Side-chain replacements in a nanobody against a bacterial receiver domain

An asparagine on a target helix, flanked by leucines and isoleucines, marks the site where this nanobody is modelled to sit. The target is a bacterial cyclic-phosphate processing receiver domain-containing protein. All structures and binding effects here are predicted by computation, and none has been measured.

Target sequence: MKIFLDDERVPPKDWTLVRWPNEAIELLKTEKVSIISLDHDLGNDEKGTGYDVILWIEEAVATTNYDPPQILVHSANTSARQKMQAGILNINRLLKLRA

Starting nanobody: QVQLVESGGGLVQAGDSLRLSCAASGRTSSLKVSAWFRQAPGKEREFVAAIDNRTGSTYYADSVRGRFTISKDNAKNTVNLRMNSLKSEDTAIYYCAAGYIVSEALLDDLELYNYWGQGTQVTVSS

Predicted complex (target, then binder):
């Protein structure tokens, strides 16, 4: 399953659209997601951003044997992209420590 | 925990082909990405190619697309780089690398890769 977290854009062909971080996280918990692509800004910060998904994955890797999917970032916001990419590298460091 | 050993480098003529192999040993089952980087004299280490070990999806630097092919053999635990139509600018030390997570935008970032080989020299003479 390929999931696309966005509030405005049409997903790529054969991708599942999700609108909010909690929806993406519920699908990630199934461990059937092969790839996730994240926007950061989802139009309502009280319901979260794409960064919340990265934080959830980080916690899952740090505290369990969770096997993360491929993680893409498609946000146009340069500062958000850099923060999210740094989070992906931190997940990688946690995976090495667990190995 | 993981060791990577490259082989197959050498001296060849421009236009020749060469095949590099990277043998992985140790606890390799959790490695999700394998890649080749290269470093020419006086230059920084640069991305060449990567493969997603689970899906087989491949990625290439623009400078080698269409000439180089990355592949994996899961049974032998090896990652291969077939290099065709070699040019003098391909002269470099080639390094095998591996990591625990795949992220396409970060494939050229050295920090994505947790393990590195010691490198094999490729020299392309004109």
């Amino acid at each position: 399953m390929k999931i696309f977290l966005d509030d405005e854009r049409v997903p790529p062909k054969d991708w599942t659209l999700v609108r909010w971080p909690n929806e993406a996280i519920e699908l990630l918990k199934t461990e059937k997601v092969s790839i996730i692509s994240l926007d950061h800004d989802l139009g309502n910060d009280e319901k979260g951003t794409g960064y919340d998904v990265i934080l959830w994955i980080e916690e899952a890797v740090a505290t369990t044997n969770y096997d993360p999917p491929q993680i893409l970032v498609h946000s146009a916001n340069t500062s958000a992209r850099q923060k999210m990419q740094a989070g992906i590298l931190n997940i990688n460091r946690l995976l090495k420590l667990r190995a | 925990q993981v060791q990577l050993v490259e082989s197959g480098g050498g001296l060849v003529q421009a236009g020749d082909s060469l095949r590099l192999s990277c043998a992985a040993s140790g606890r390799t089952s959790s490695l999700k990405v394998s890649a080749w980087f290269r470093q020419a004299p006086g230059k920084e280490r640069e991305f060449v190619a990567a493969i997603d070990n689970r899906t087989g999806s491949t990625y290439y630097a623009d400078s080698v697309r269409g000439r180089f092919t990355i592949s994996k053999d899961n049974a032998k635990n090896t990652v291969n780089l077939r290099m065709n139509s070699l040019k003098s600018e391909d002269t470099a030390i080639y390094y095998c690398a591996a990591g625990y997570i795949v992220s396409e935008a970060l494939l050229d970032d050295l920090e994505l890769y947790n393990y590195w080989g010691q490198g094999t020299q490729v020299t392309v003479s004109s």

Numbering is sequential along each chain, with no antibody scheme applied. Initially, the binder's CDR3 covers the target helix from Q85 to K96 and the strand at Q70 and I71, while its CDR1 reaches target D67. Each trial makes replacements in the binder and is compared with the reference, the best design so far.

Trial 1, Y100→L + Y113→F + N114→L in CDR3, comes out far behind in the prediction. Y100 and N114 originally rest against target K96 and make backbone hydrogen bonds to target N92 and K96 respectively, while Y113 grazes N92. The variant has no reliable pose, and no single replacement can be blamed.

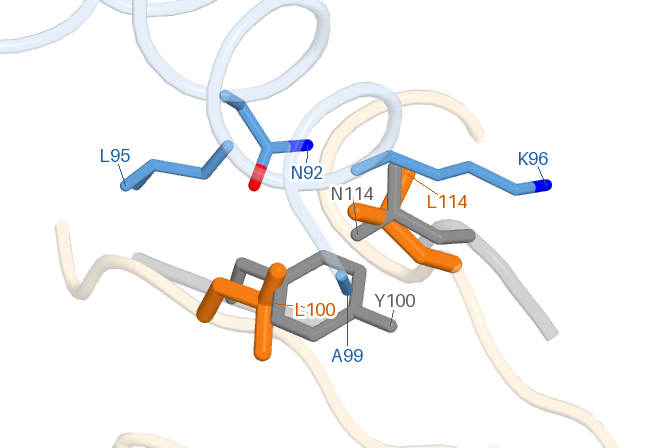
Y100→L and N114→L near target N92, L95, K96 and A99, with old side chains gray, new ones orange and target residues blue. Each close-up shows one of several predicted models, with close polar atoms joined by dashes; a bond that most other predictions lack is treated as absent in the text.

Trial 2, G99→S + S103→R + Y113→S, also falls far behind in the prediction. In the reference, G99 and Y113 skim target N92, and S103 hydrogen-bonds to the target's I71 backbone. Arginine may be too long there, but the model cannot place this variant with confidence.

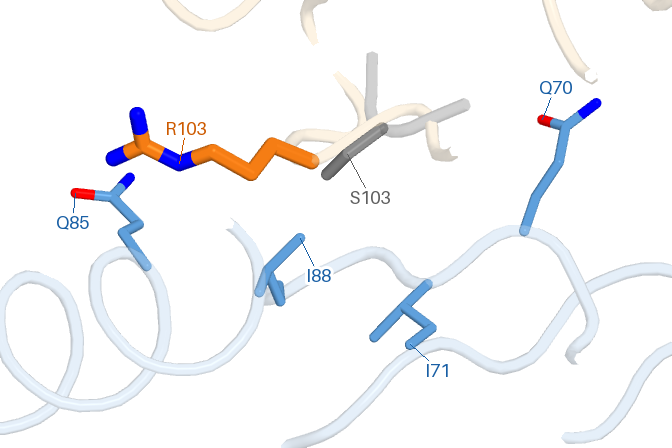
S103→R near target Q70, I71, Q85 and I88.

With L106→Y, trial 3 lands far behind in the prediction. The CDR3 leucine lies against target Q85, I88 and L89, whereas tyrosine yields no dependable pose. This largely nonpolar patch probably accommodates a compact aliphatic group better than a large ring bearing a hydroxyl.

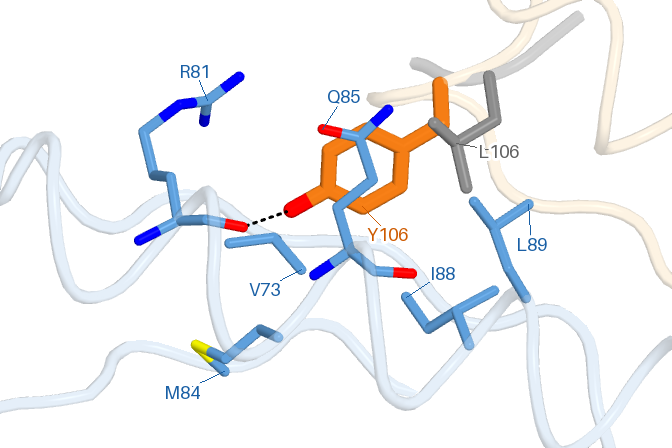
L106→Y near target Q85, I88 and L89.

Trial 4, N114→W, comes out ahead in the prediction and becomes the reference. The asparagine engages target K96, while the tryptophan hydrogen-bonds to N92 and lies across N92, R93 and K96. Its broad ring plausibly covers enough of these side chains to offset binder L112 losing contact with target L89.

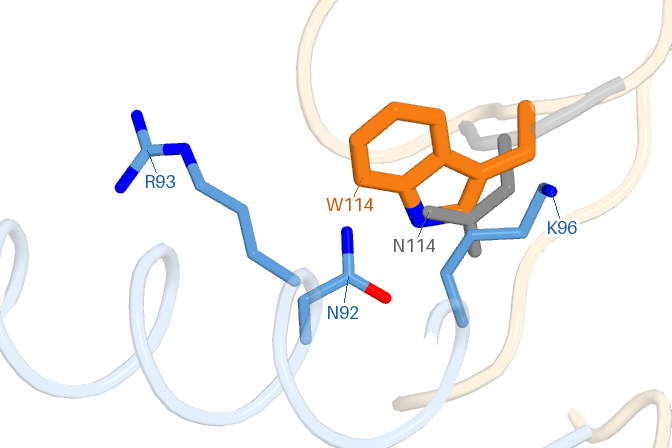
N114→W near target N92, R93 and K96.

For R54→Q + I101→F + L112→F, trial 5, the prediction is far behind the reference. Beforehand, R54 in CDR2 brushes target P68, I101 nestles among target I71, I88, N92 and L95, and L112 makes a backbone hydrogen bond to N92. No trustworthy pose remains. The rings may crowd the helix, although the replacements are not separated.

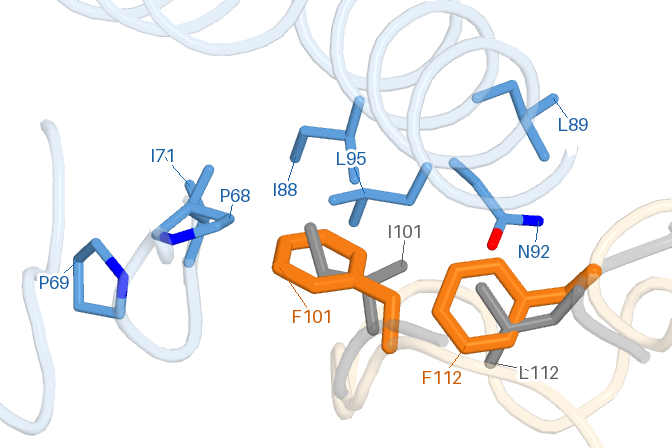
I101→F and L112→F near target I71, I88, L89, N92 and L95.

K32→R in CDR1 puts trial 6 ahead in the prediction, and it is carried forward with W114. Arginine keeps the lysine's hydrogen bond to the target's P68 backbone but lacks its salt bridge with D67. Binder Y59 and E104 gain hydrogen bonds to target Q70, and binder I101 trades target I71 for I91, while the backbone bonds of binder V102 and E111 disappear. The benefit may come from this wider rearrangement.

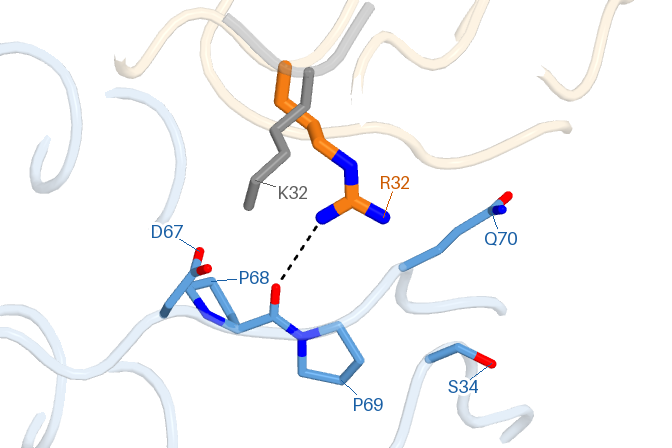
K32→R near target D67, P68 and Q70.

Trial 7, D52→N + V102→I + E104→P, comes out far behind in the prediction. Binder positions 52 and 102 keep their contacts with target Q70, and binder R32 gains a salt bridge with D67. Proline rests on target Q70 and L72, but E104's backbone hydrogen bond to Q70 is gone. Proline's rigidity and missing amide hydrogen are possible causes.

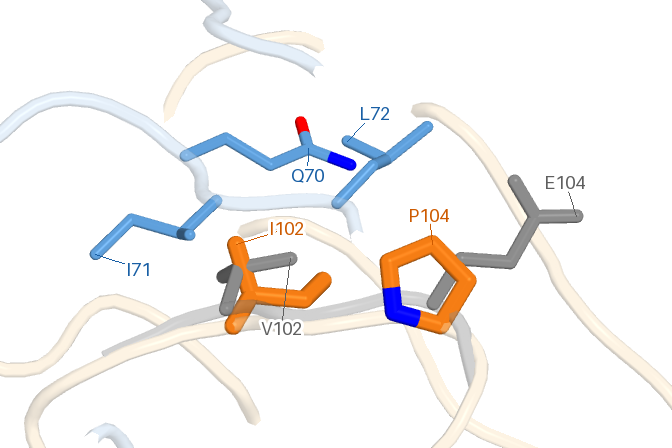
V102→I and E104→P near target Q70, I71 and L72.

Y115→Q leaves trial 8 far behind in the prediction. This CDR3 tyrosine only grazes target K96, and glutamine makes no lasting target contact. Binder V102 regains its backbone bond with target I71, but binder Y59 loses its bond to Q70 and W114 stops lying against N92. The tyrosine may therefore help hold the loop in shape.

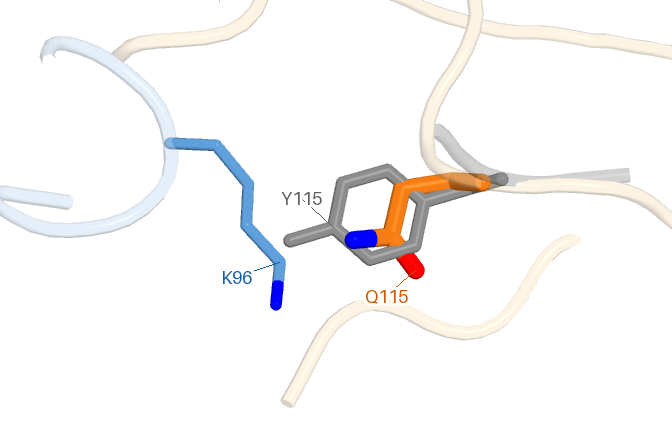
Y115→Q near target K96.

Trial 9, V102→I alone, comes out about level in the prediction and is not kept. Valine sits against target Q70, whereas isoleucine only brushes Q70 and I71. In this pose the extra carbon appears to find nothing to fill.

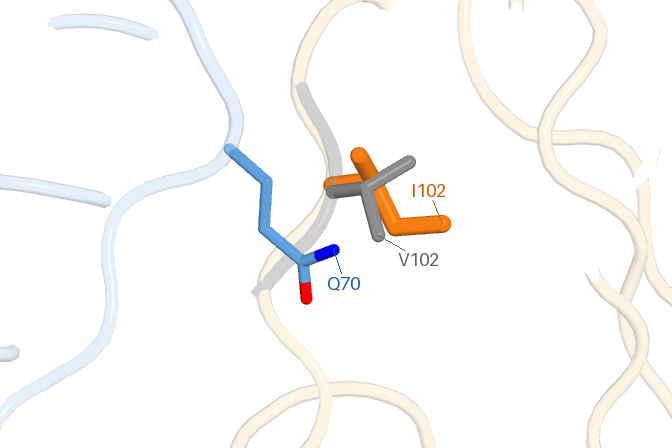
V102→I near target Q70.

D52→N alone, in trial 10, falls behind in the prediction. Both CDR2 side chains just reach target Q70. With the charge removed, binder R32 bridges to target D67 and V102 bonds with the I71 backbone, but E104 loses its bond to Q70 and E111 leaves L89. The cost seems indirect.

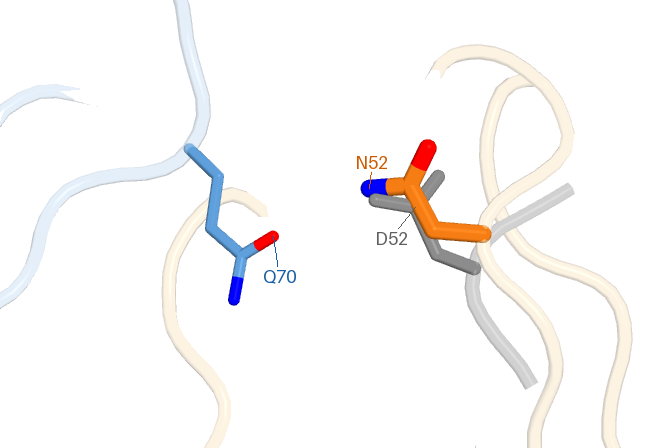
D52→N near target Q70.

In trial 11, S103→N comes out behind in the prediction. Asparagine preserves the hydrogen bond to the target's I71 backbone, but the pose moves. Binder Y100 and W114 find new contacts, while the binder loses its bonds from R54 to target D67, Y59 to Q70 and Y100 to N92. Serine's small size probably matters beside the strand.

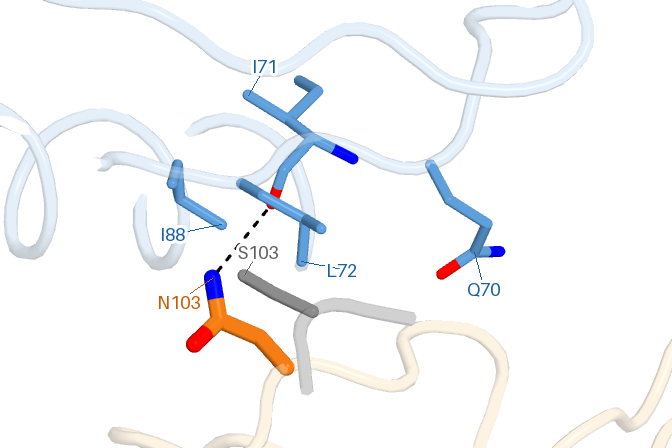
S103→N near target Q70, I71, L72 and I88.

Trial 12, R54→Y, is also behind in the prediction. In the current reference R54 forms a salt bridge with target D67, and the uncharged tyrosine holds no steady contact. This acidic loop residue appears to favor a positive partner.

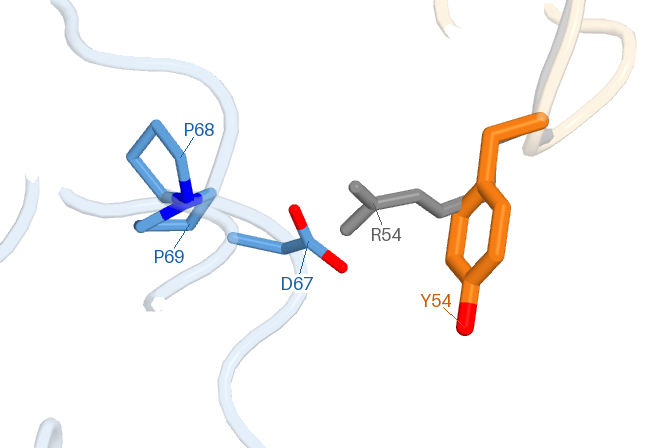
R54→Y near target D67, P68 and P69.

G99→W sends trial 13 far behind in the prediction. The CDR3 glycine lightly meets target N92, and the tryptophan variant cannot be placed reliably. Since the variant containing serine here also lacks a pose, the position may need glycine's small size or backbone freedom.

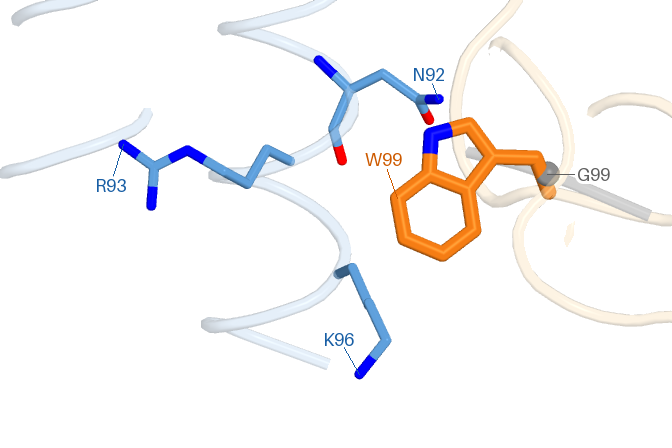
G99→W laid onto the earlier design's pose, near target N92, R93 and K96.

Trial 14, D52→N + V102→I + W114→N, comes out ahead in the prediction and becomes the reference, retaining R32. The pose shifts, and position 102 moves from target Q70 into a largely hydrophobic groove formed by I71, I88, I91 and L95, with backbone hydrogen bonds to I71 and N92. N52 still grazes Q70, and the restored N114 bonds to the target's K96 backbone. Binder R32 gains the D67 salt bridge and E111 a backbone bond to K96, although Y59 loses Q70 and Y100 leaves L95 and K96. Neither D52→N nor V102→I helps alone, and W114→N undoes an earlier gain, so the advantage seems to belong to the combination.

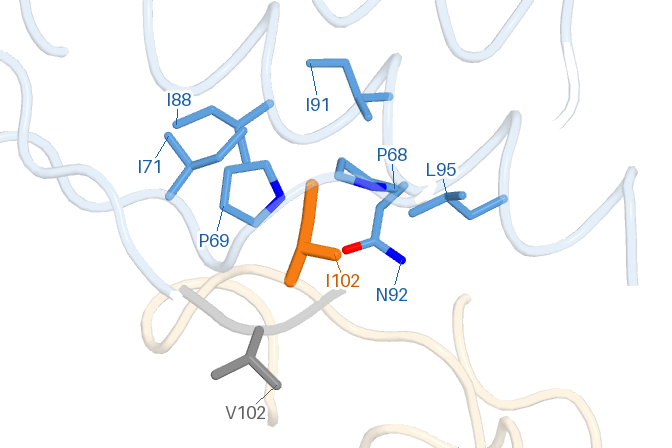
V102→I near target I71, I88, I91, N92 and L95.

With A105→V, trial 15 is roughly even in the prediction and is not adopted. Either CDR3 side chain only skims target Q85. Binder I102 adds contact with target N92 and S103 bonds to the I71 backbone, with no evident net benefit.

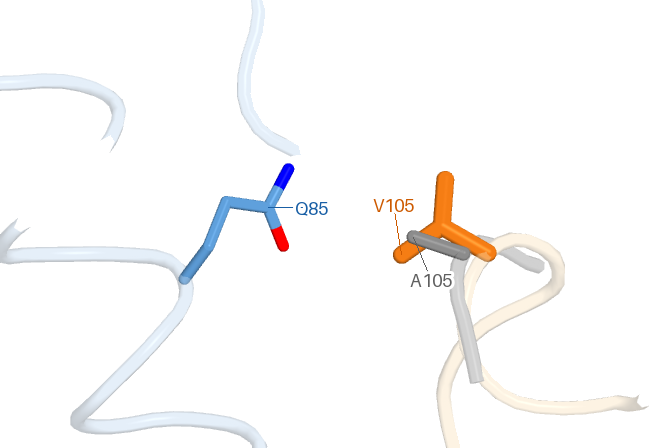
A105→V near target Q85.

Trial 16, Y100→K + E111→K + N114→H, drops far behind in the prediction. K100 loses the tyrosine's backbone bond to target N92 and its firm contact with A99. K111 lies on target L89 instead of bonding to K96, H114 switches its hydrogen bond from K96 to N92, and binder L112 leaves L89. Added positive charge near target R93 and K96 may contribute, but the individual effects are unresolved.

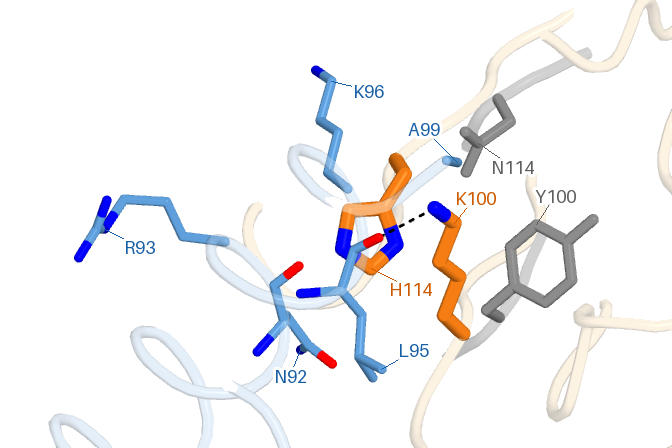
Y100→K and N114→H near target N92, R93, L95, K96 and A99.

L112→A, trial 17, comes out far behind in the prediction. Leucine covers target L89, N92 and R93, whereas alanine merely grazes K96. Despite new contacts elsewhere, binder Y100 loses its bond to N92 and L106 leaves I88. The leucine's bulk appears to seat CDR3 on the helix.

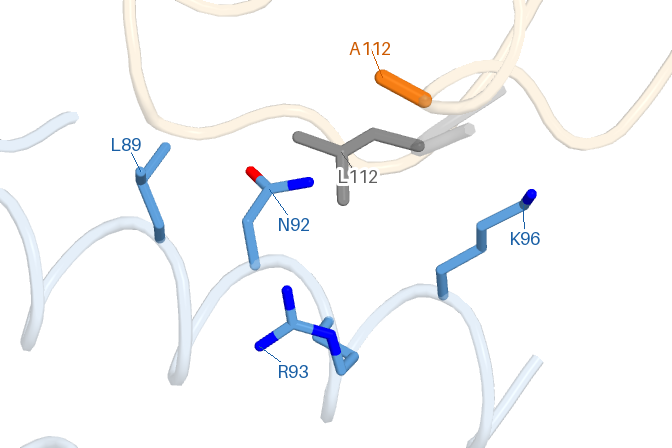
L112→A near target L89, N92, R93 and K96.

The best design overall is that of trial 14, which differs from the start by K32→R + D52→N + V102→I. It comes out far ahead of the start in the prediction, with a confidently modelled interface.

Final nanobody: QVQLVESGGGLVQAGDSLRLSCAASGRTSSLRVSAWFRQAPGKEREFVAAINNRTGSTYYADSVRGRFTISKDNAKNTVNLRMNSLKSEDTAIYYCAAGYIISEALLDDLELYNYWGQGTQVTVSS

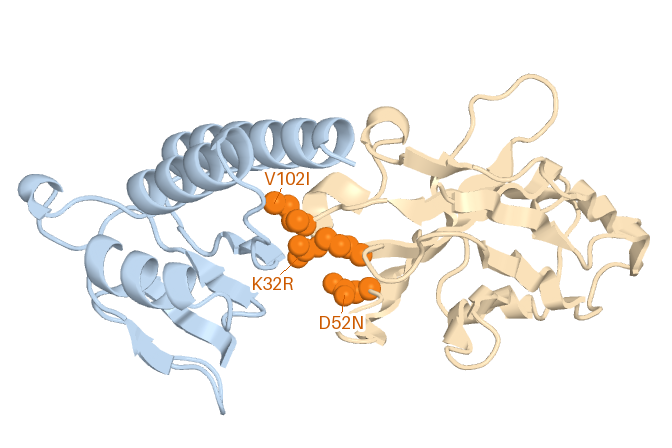
The final complex, with the target pale blue, the binder pale orange and side chains that differ from the start as orange spheres.

The predictions favor aliphatic side chains against this target's helix and neighboring strand. In the final pose, binder I102 fills the groove between target I71, I88, I91 and L95, while leucines at 106 and 112 cover L89 and N92. Hydrogen bonds involving the backbone tie binder Y100 and I102 to target N92, I102 to I71, and E111 and N114 to K96. Arginines at binder 32 and 54 complement target D67. The preferred residues at 52, 102 and 114 appear to depend on one another and on the pose.

The predictions also favor keeping binder G99, S103 and Y115, despite their modest contacts. They disfavor tryptophan at 99, tyrosine at 54 or 106, and alanine at 112. Proline at 104, phenylalanine at 101 or 112, and lysine at 100 or 111 warrant caution, although that evidence comes only from combined replacements.